# Side-chain substitutions in a minibinder for nucleoside diphosphate kinase

The target is nucleoside diphosphate kinase from Boreoeutheria.

Target sequence: MGCFFGAAALRALLCGPRIPGLLVRPSSGGPSWPQERTLVAVKPDGVQRRLVGTVIQRFERRGFKLVGMKMLQAPESILAEHYRDLQRKPFYPSLISYMSSGPVVAMVWEGHNVVHISRTMIGHTDSTQAAPGTIRGDFSVHISRNVIHASDSVEGAQREIQLWFQSSELLTWADGGHHSSCYPA

Starting binder sequence: GGDMDEEINRLYAEVKRLVRENGEPERYLRFMLEQLDDAEDDEEIIRILRRFVRFLRRRLERLRRASS

Predicted complex (target, then binder):
């Protein structure tokens, strides 16, 4: 069972006046609002580039809650299922080899519209110019999105979270800020 | 499918050949794979592969002219 502290406080907050269907979805026995979650993973080259802290900082500055995190050598069984739609592509064996070539950091972030916002945030994490003679400089692209995975849909996020995390590795915790009200502004 | 599958196979074989000829096979392949794993459909895969072929051909041409 999850958090011992949040359930009673959440029920008290839900007793106040409500605007139907927009802000809070009443439920029969627990948190009344399904919390949207997404999977964010730092790929092996992202770990080598020390991007883990940068990703965490950006998500926290946006107000998202970290509800699970682990560093792991990804098992090929997890990678095979994660990339199942690519399994017939000629680059698939090399992709599995790359993603298993070093540790990844997998994270679950929670918050309003986090699936869409996480993909936008990742596209804006790097500057556009890199030194000549590097792959970035020679190819002239933003590569931060390429070394950081984020789920592309709510349904995809649910599948990917179940694949990468056991339910016991995910936590529910309450935001203790004063802006937490029965209805967001 | 079959036309896009054939084009993807052809382009990937060409990328692998060009990567070997450019002399840095691991770096360029890893960079390409990082773009391919996020592709939404076969059309995007083809666009990514074609861009890499053009880049690797231009780089190889520069390297060969610089050595002559």
């Amino acid at each position: 069972m999850g958090c011992f502290f949040g359930a009673a406080a959440l029920r008290a907050l839900l007793c106040g006046p409500r605007i139907p269907g927009l802000l809070v979805r009443p439920s029969s026995g627990g948190p009344s609002w399904p919390q949207e979650r997404t999977l964010v993973a730092v790929k092996p080259d992202g770990v080598q580039r020390r991007l883990v802290g940068t990703v965490i900082q950006r998500f926290e500055r946006r107000g998202f809650k970290l509800v699970g995190m682990k560093m792991l050598q990804a098992p090929e069984s997890i990678l095979a299922e994660h990339y199942r739609d690519l399994q017939r592509k000629p680059f698939y064996p090399s992709l599995i080899s790359y993603m298993s070539s070093g540790p990844v950091v997998a994270m679950v972030w929670e918050g309003h519209n986090v699936v869409h916002i996480s993909r936008t945030m990742i596209g804006h994490t790097d500057s556009t110019q890199a030194a000549p003679g590097t792959i970035r400089g020679d190819f002239s692209v933003h590569i931060s999105r390429n070394v950081i995975h984020a789920s592309d849909s709510v349904e995809g996020a649910q599948r990917e979270i179940q694949l990468w995390f056991q339910s016991s590795e995910l936590l529910t915790w309450a935001d203790g800020g004063h802006h937490s009200s029965c209805y967001p502004a | 499918g079959g036309d896009m599958d054939e084009e993807i196979n052809r382009l990937y074989a060409e990328v692998k050949r060009l990567v070997r000829e450019n002399g840095e096979p691991e770096r360029y392949l890893r960079f390409m794979l990082e773009q391919l794993d996020d592709a939404e459909d076969d059309e995007e895969i083809i666009r990514i592969l074609r861009r890499f072929v053009r880049f690797l051909r231009r780089r190889l041409e520069r390297l060969r002219r610089a050595s002559s």

All structures and binding outcomes described here are computed predictions, not experimental measurements.

## Design 1: F31V + L33H

In the binder's second helix, F31 lies against target residues I135, F139 and I143, while L33 rests on the target's S94 and L95. Substituting both is expected to reduce affinity, so the starting design remains the incumbent, the best design so far. V31 makes no lasting contact, and H33 keeps only S94. Lost hydrophobic packing is the likely cost, although either substitution could be responsible.

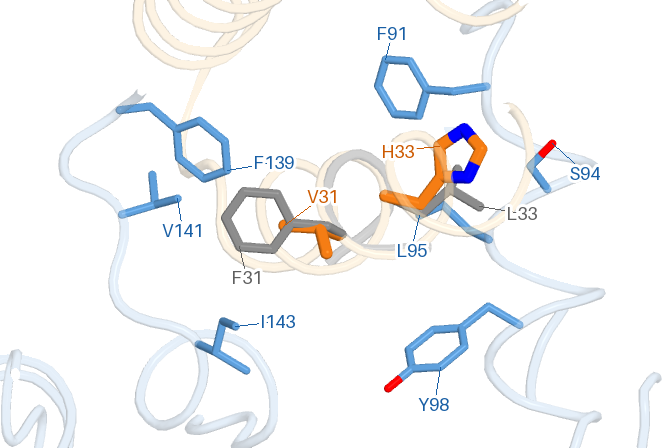
F31V + L33H near target residues S94, L95, F139 and I143, with old side chains in gray, new ones in orange and target residues in blue. Only one of the repeated predictions is pictured each time, with dashes for its possible hydrogen bonds; only those that persist from model to model count as bonds in the text.

## Design 2: D42V

D42, in the binder's third helix, forms a salt bridge with K89 in a target loop. The calculation strongly disfavors valine here. V42 only grazes K89, and binder I45 loses its packing on that lysine too. The carboxylate probably both pairs with K89 and holds it within reach of I45.

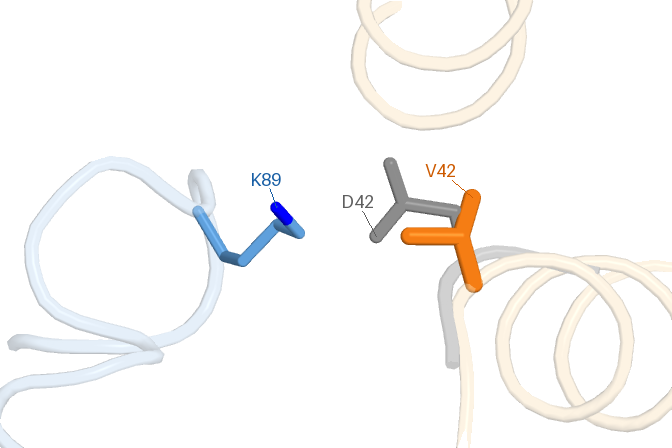
D42V beside target K89.

## Design 3: F55L

Farther along the third helix, F55 contacts the target's D138 and F139. With leucine, predicted affinity is essentially unchanged, and the incumbent stays. L55 gives up D138 but still meets F139, suggesting that this contact does not need an aromatic ring.

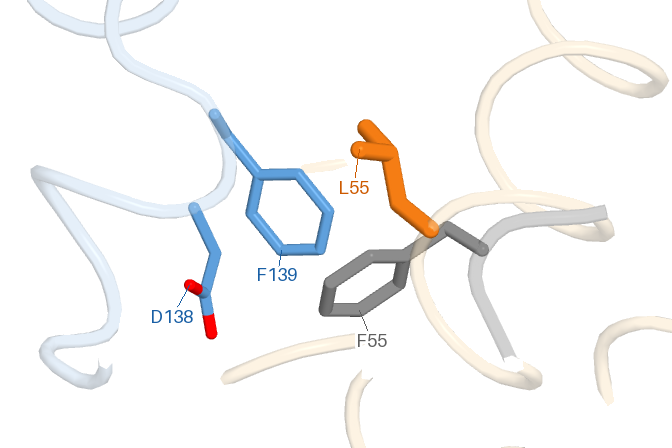
F55L beside target D138 and F139.

## Design 4: D42W

Tryptophan now replaces the aspartate that pairs with target K89. This substitution is expected to reduce affinity sharply. W42 lies against the target's L86 and K89, but the binder shifts, and its I45 again loses K89. Added nonpolar surface seems a poor exchange for the salt bridge.

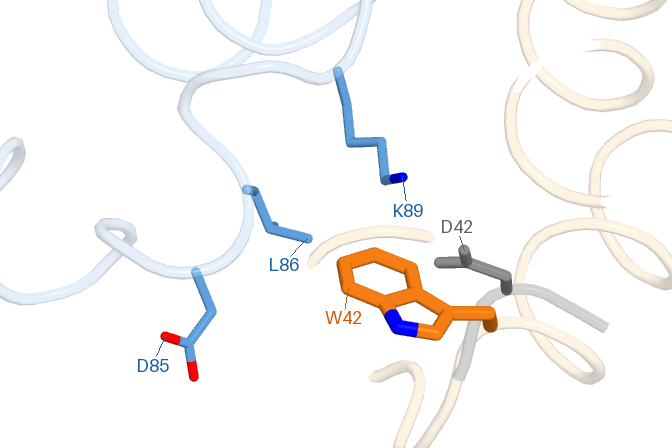
D42W near target D85, L86 and K89.

## Design 5: L36M + I45D

Binder residues L36 and I45, from the second and third helices, both touch target F91, and I45 also touches K89. The pair of substitutions is disfavored by the calculation. Both new side chains still reach F91. The new aspartate forms a salt bridge with K89, while binder D5 loses its own. One ion pair may simply displace another, at the price of putting charge beside an aromatic ring, though the methionine could also contribute.

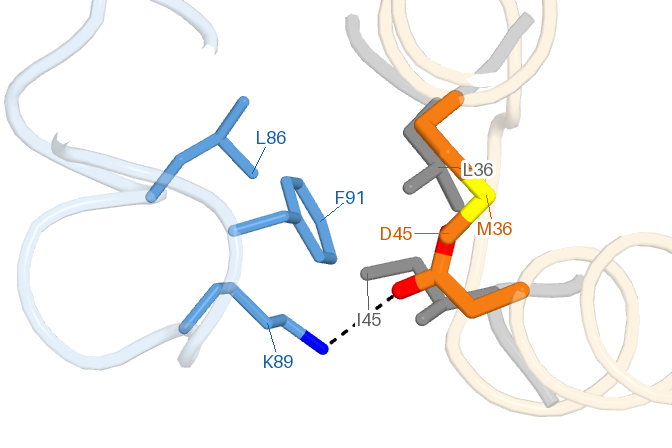
L36M + I45D near target L86, K89 and F91.

## Design 6: D37N + D42Q

D37, in the binder's second helix, forms a salt bridge with target K43, hydrogen-bonds to Y83 and contacts L95. D42 pairs with target K89. Converting both acids to amides is expected to reduce affinity greatly. N37 hydrogen-bonds to K43 and Y83, and Q42 to K89, but both salt bridges are gone. Given designs 2 and 4, the lost charge at position 42 could explain much of the penalty, so the effect of N37 is uncertain.

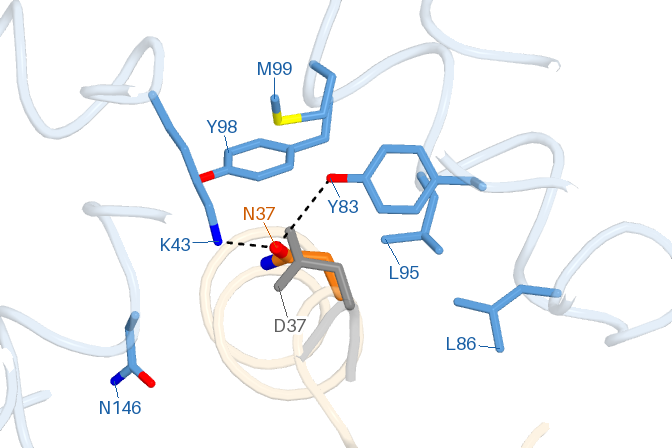
D37N near target K43, Y83 and L95.

## Design 7: D37K + I45F

This design changes binder D37, the partner of target K43 and Y83, and binder I45, which lies on target K89 and F91. The calculation strongly disfavors it. No reliable bound arrangement emerges, so the new contacts are unknown. Repulsion between the new lysine and K43 is plausible, as is crowding by the phenylalanine.

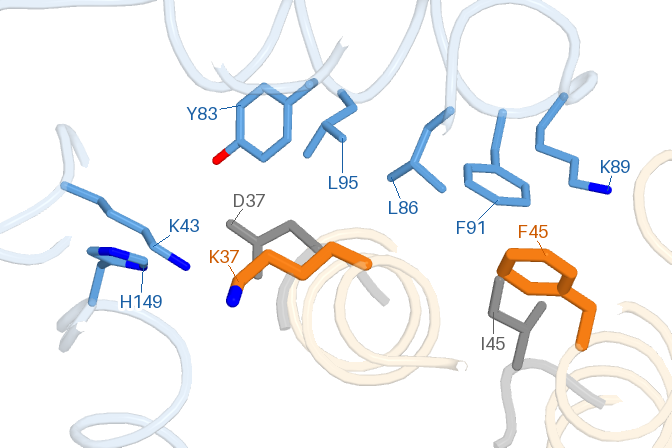
D37K + I45F near target K43, Y83, K89 and F91.

## Design 8: D38E

D38, in the binder's second helix, also forms a salt bridge with target K43. Lengthening it to glutamate is expected to enhance affinity, and this design becomes the incumbent. E38 keeps the salt bridge and adds a hydrogen bond and packing with H149, on a target strand. The extra methylene apparently lets one carboxylate serve two partners, outweighing small contact losses at binder F31 and Q35.

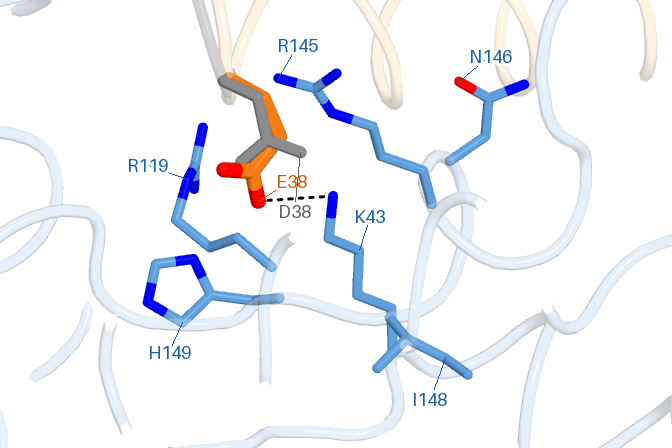
D38E near target K43, N146 and H149.

## Design 9: R62E

R62, late in the binder's third helix, only brushes the target's G133 and D138. The calculation is indifferent to reversing its charge, and the substitution is not kept. E62 has no persistent target contact, consistent with a position at the margin of the interface.

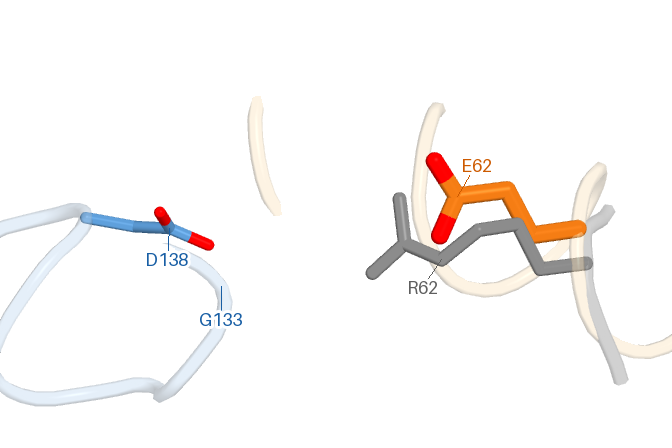
R62E near target G133 and D138.

## Design 10: Q35D

In the incumbent, second-helix residue Q35 makes only glancing contact with target F139, V141 and N146. Aspartate leaves predicted affinity about the same, so the incumbent stands. D35 hydrogen-bonds to N146 and binder Y28 gains target F139, but binder Y28 and F55 both lose target I135. These gains and losses may cancel.

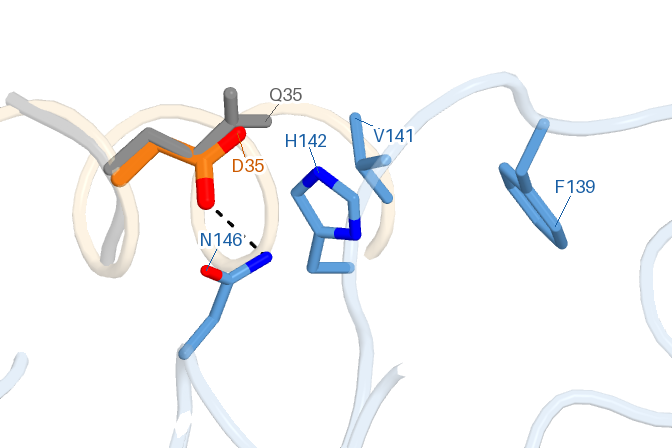
Q35D near target F139, V141 and N146.

## Design 11: D5N + L33K

D5, in the binder's first helix, has only a marginal contact with target K89 in the incumbent, while binder L33 nestles against the target's F91, S94 and L95. A large reduction in affinity is expected from the two substitutions. The model finds no dependable docking position. Placing a charged lysine on a largely hydrophobic patch is the likelier cause, but D5N is not tested alone.

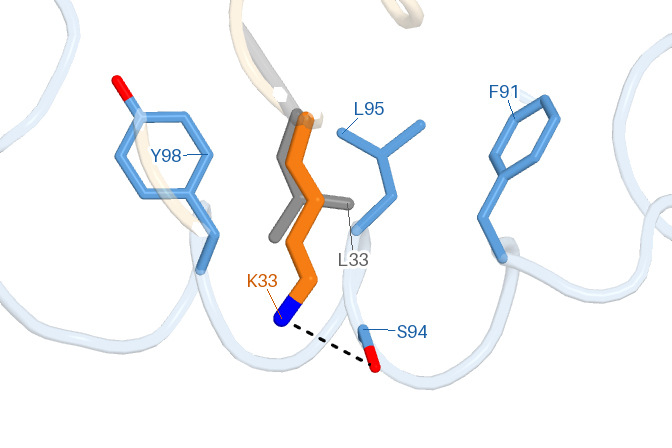
L33K near target F91, S94, L95 and Y98.

## Design 12: D37F

Phenylalanine replaces binder D37, which makes polar contacts with target K43 and Y83 and touches L95. The substitution is disfavored by the calculation. F37 packs widely, against the target's K43, Y83, L95, Y98 and M99, yet offers neither a salt bridge nor a hydrogen bond. Binder R30, L33 and E34 each lose a contact as well. The ring probably disturbs its neighbors while leaving the target's polar groups unsatisfied.

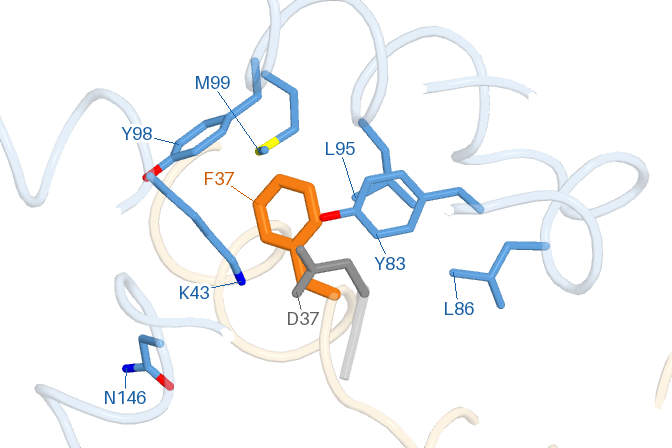
D37F among target K43, Y83, L95, Y98 and M99.

## Design 13: E38Y + R62L

Binder E38 links target K43 and H149, whereas binder R62 lies at the fringe, near target G133 and D138. Replacing both is expected to reduce affinity substantially. Y38 lies against the target's R119 and R145 instead, and L62 scarcely meets G133. Binder E40 gains a salt bridge with R119, evidently too little to compensate. Since position 62 tolerates the change in design 9, losing the E38 contacts is the more probable cause.

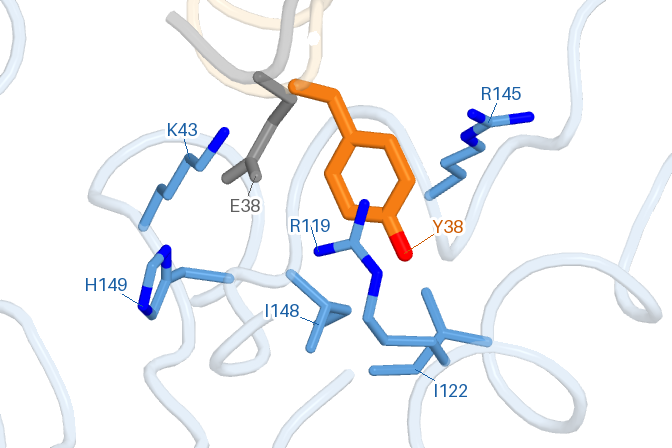
E38Y near target K43, R119, R145 and H149.

## Design 14: Q35D + D37S

Binder Q35 lightly contacts target F139, V141 and N146, and binder D37 engages target K43, Y83 and L95. The calculation favors this pair of substitutions, and the design becomes the incumbent, with D38E retained.

D35 hydrogen-bonds to N146. S37 trades the salt bridge to K43 for a hydrogen bond and loses the hydrogen bond to Y83, but still packs against Y83 and L95. The binder shifts: its E38 gains target N146 and its E40 pairs with target R119, while its Y28 and F31 leave target I135.

Because Q35D alone is neutral in design 10, the gain appears to require D37S, by itself or together with Q35D. A small polar residue may let the helix settle better while E38 supplies the charge that K43 needs.

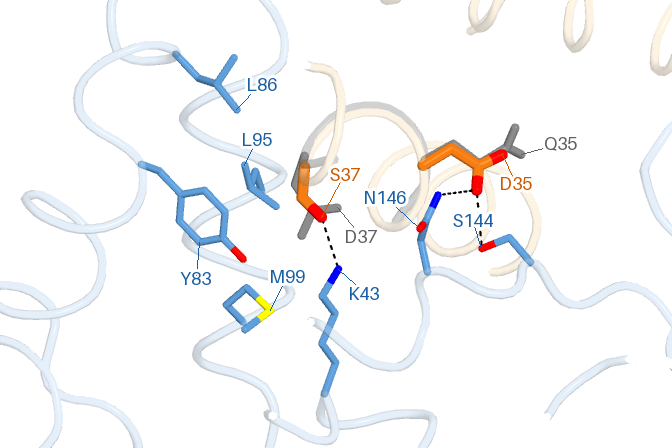
Q35D + D37S near target K43, Y83, L95 and N146.

## Design 15: L33V + E38D

Binder L33 contacts target F91, S94 and L95, and binder E38 reaches target K43, N146 and H149. Shortening both is expected to reduce affinity, and the incumbent is retained. V33 keeps S94 and L95 and gains Y98, but misses F91. D38 preserves the salt bridge and the hydrogen bond, yet no longer packs against N146 or H149. Reduced reach at either position could explain the result, and design 8 also suggests that length matters at position 38.

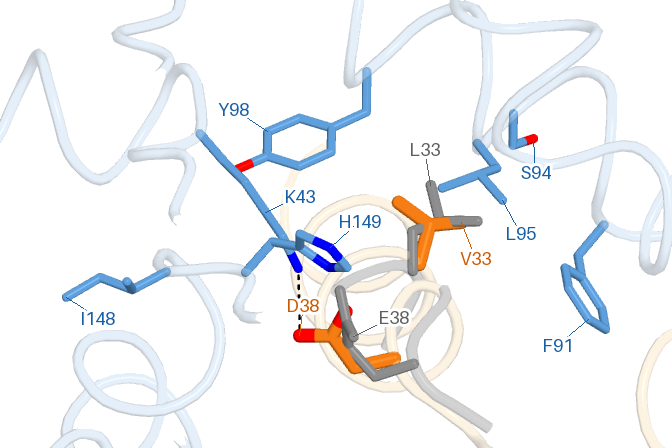
L33V + E38D near target K43, F91, L95 and H149.

## Design 16: N22Y

N22, in the binder's first helix, has no regular contact with the target. No appreciable change in affinity is expected with tyrosine, which is not carried forward. Y22 also stays clear of the target, so its larger side chain presumably has nothing to act on.

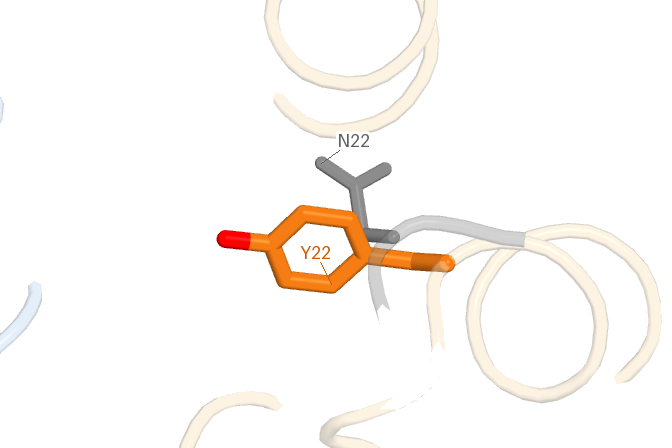
N22Y, with no target residue close enough to be drawn.

## Design 17: I45V + R59E

In the binder's third helix, I45 rests on target K89 and F91, while R59 has no stable target contact. The calculation disfavors the combination, so the incumbent stays. V45 keeps F91 but loses K89, and E59 remains out of contact. The binder shifts, and its D5 loses the salt bridge to K89. The smaller residue at position 45 may support that loop less well, although an indirect effect of R59E cannot be excluded.

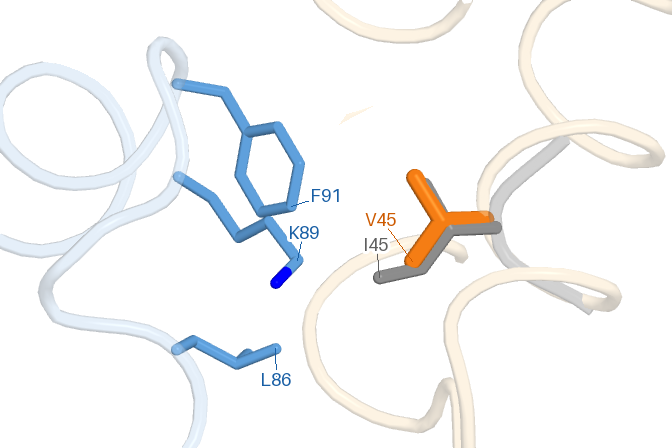
I45V near target L86, K89 and F91.

## Design 18: E38R

Arginine replaces the binder glutamate that pairs with target K43, hydrogen-bonds to H149 and touches N146. The substitution is expected to reduce affinity severely. R38 packs against the target's R145 and N146, but its positive charge lies close to both K43 and R145, and the binder moves. An attraction has probably become a repulsion.

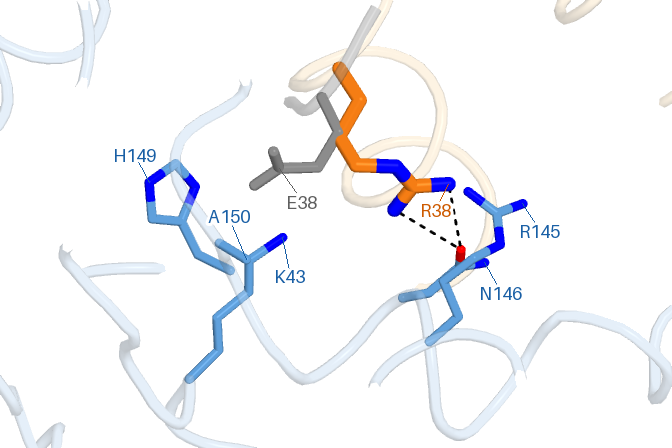
E38R near target K43, R145, N146 and H149.

## The final design and what the target prefers

Design 14 is the best overall. It differs from the start by Q35D + D37S + D38E, is expected to have much greater affinity, and has a confidently predicted interface.

Final binder sequence: GGDMDEEINRLYAEVKRLVRENGEPERYLRFMLEDLSEAEDDEEIIRILRRFVRFLRRRLERLRRASS

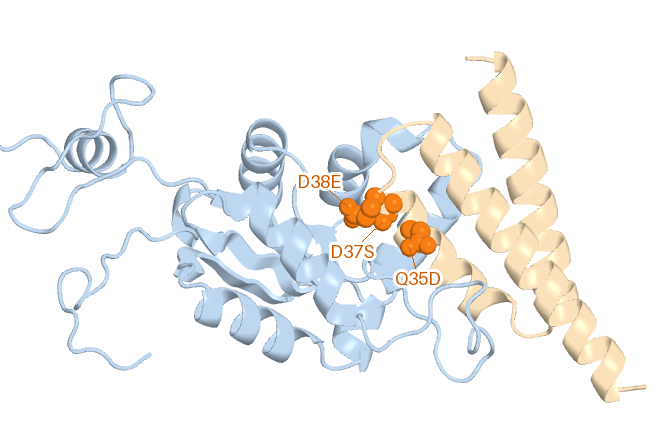
The final complex, with the target in pale blue, the binder in pale orange and the side chains that differ from the start as orange spheres.

The predictions favor acidic partners for two target lysines. Binder position 38 does best with glutamate, which pairs with K43 and also reaches N146 and H149. Position 42 does best with aspartate, facing K89, which binder D5 also engages. Beside the glutamate, the calculation prefers a small polar serine at position 37, in the company of an aspartate at 35 that hydrogen-bonds to target N146.

Next to these polar contacts, target P90, F91 and L95 form a hydrophobic patch covered by binder I8, Y12, L33, L36 and I45. Every design that alters L33 or I45 is disfavored, although each carries a second substitution, so keeping these aliphatic side chains is the cautious choice. Binder R30, E34 and E40 add modelled polar contacts with target D45, Y98 and R119, respectively, but are not varied. Binder positions 22, 55 and 62 tolerate the single substitutions tried.

The predictions argue against positive charge near target K43, aromatic bulk at binder positions 37 and 38, and loss of the carboxylate at 42. Extra packing at these sites does not appear to repay the loss of a well-placed polar interaction.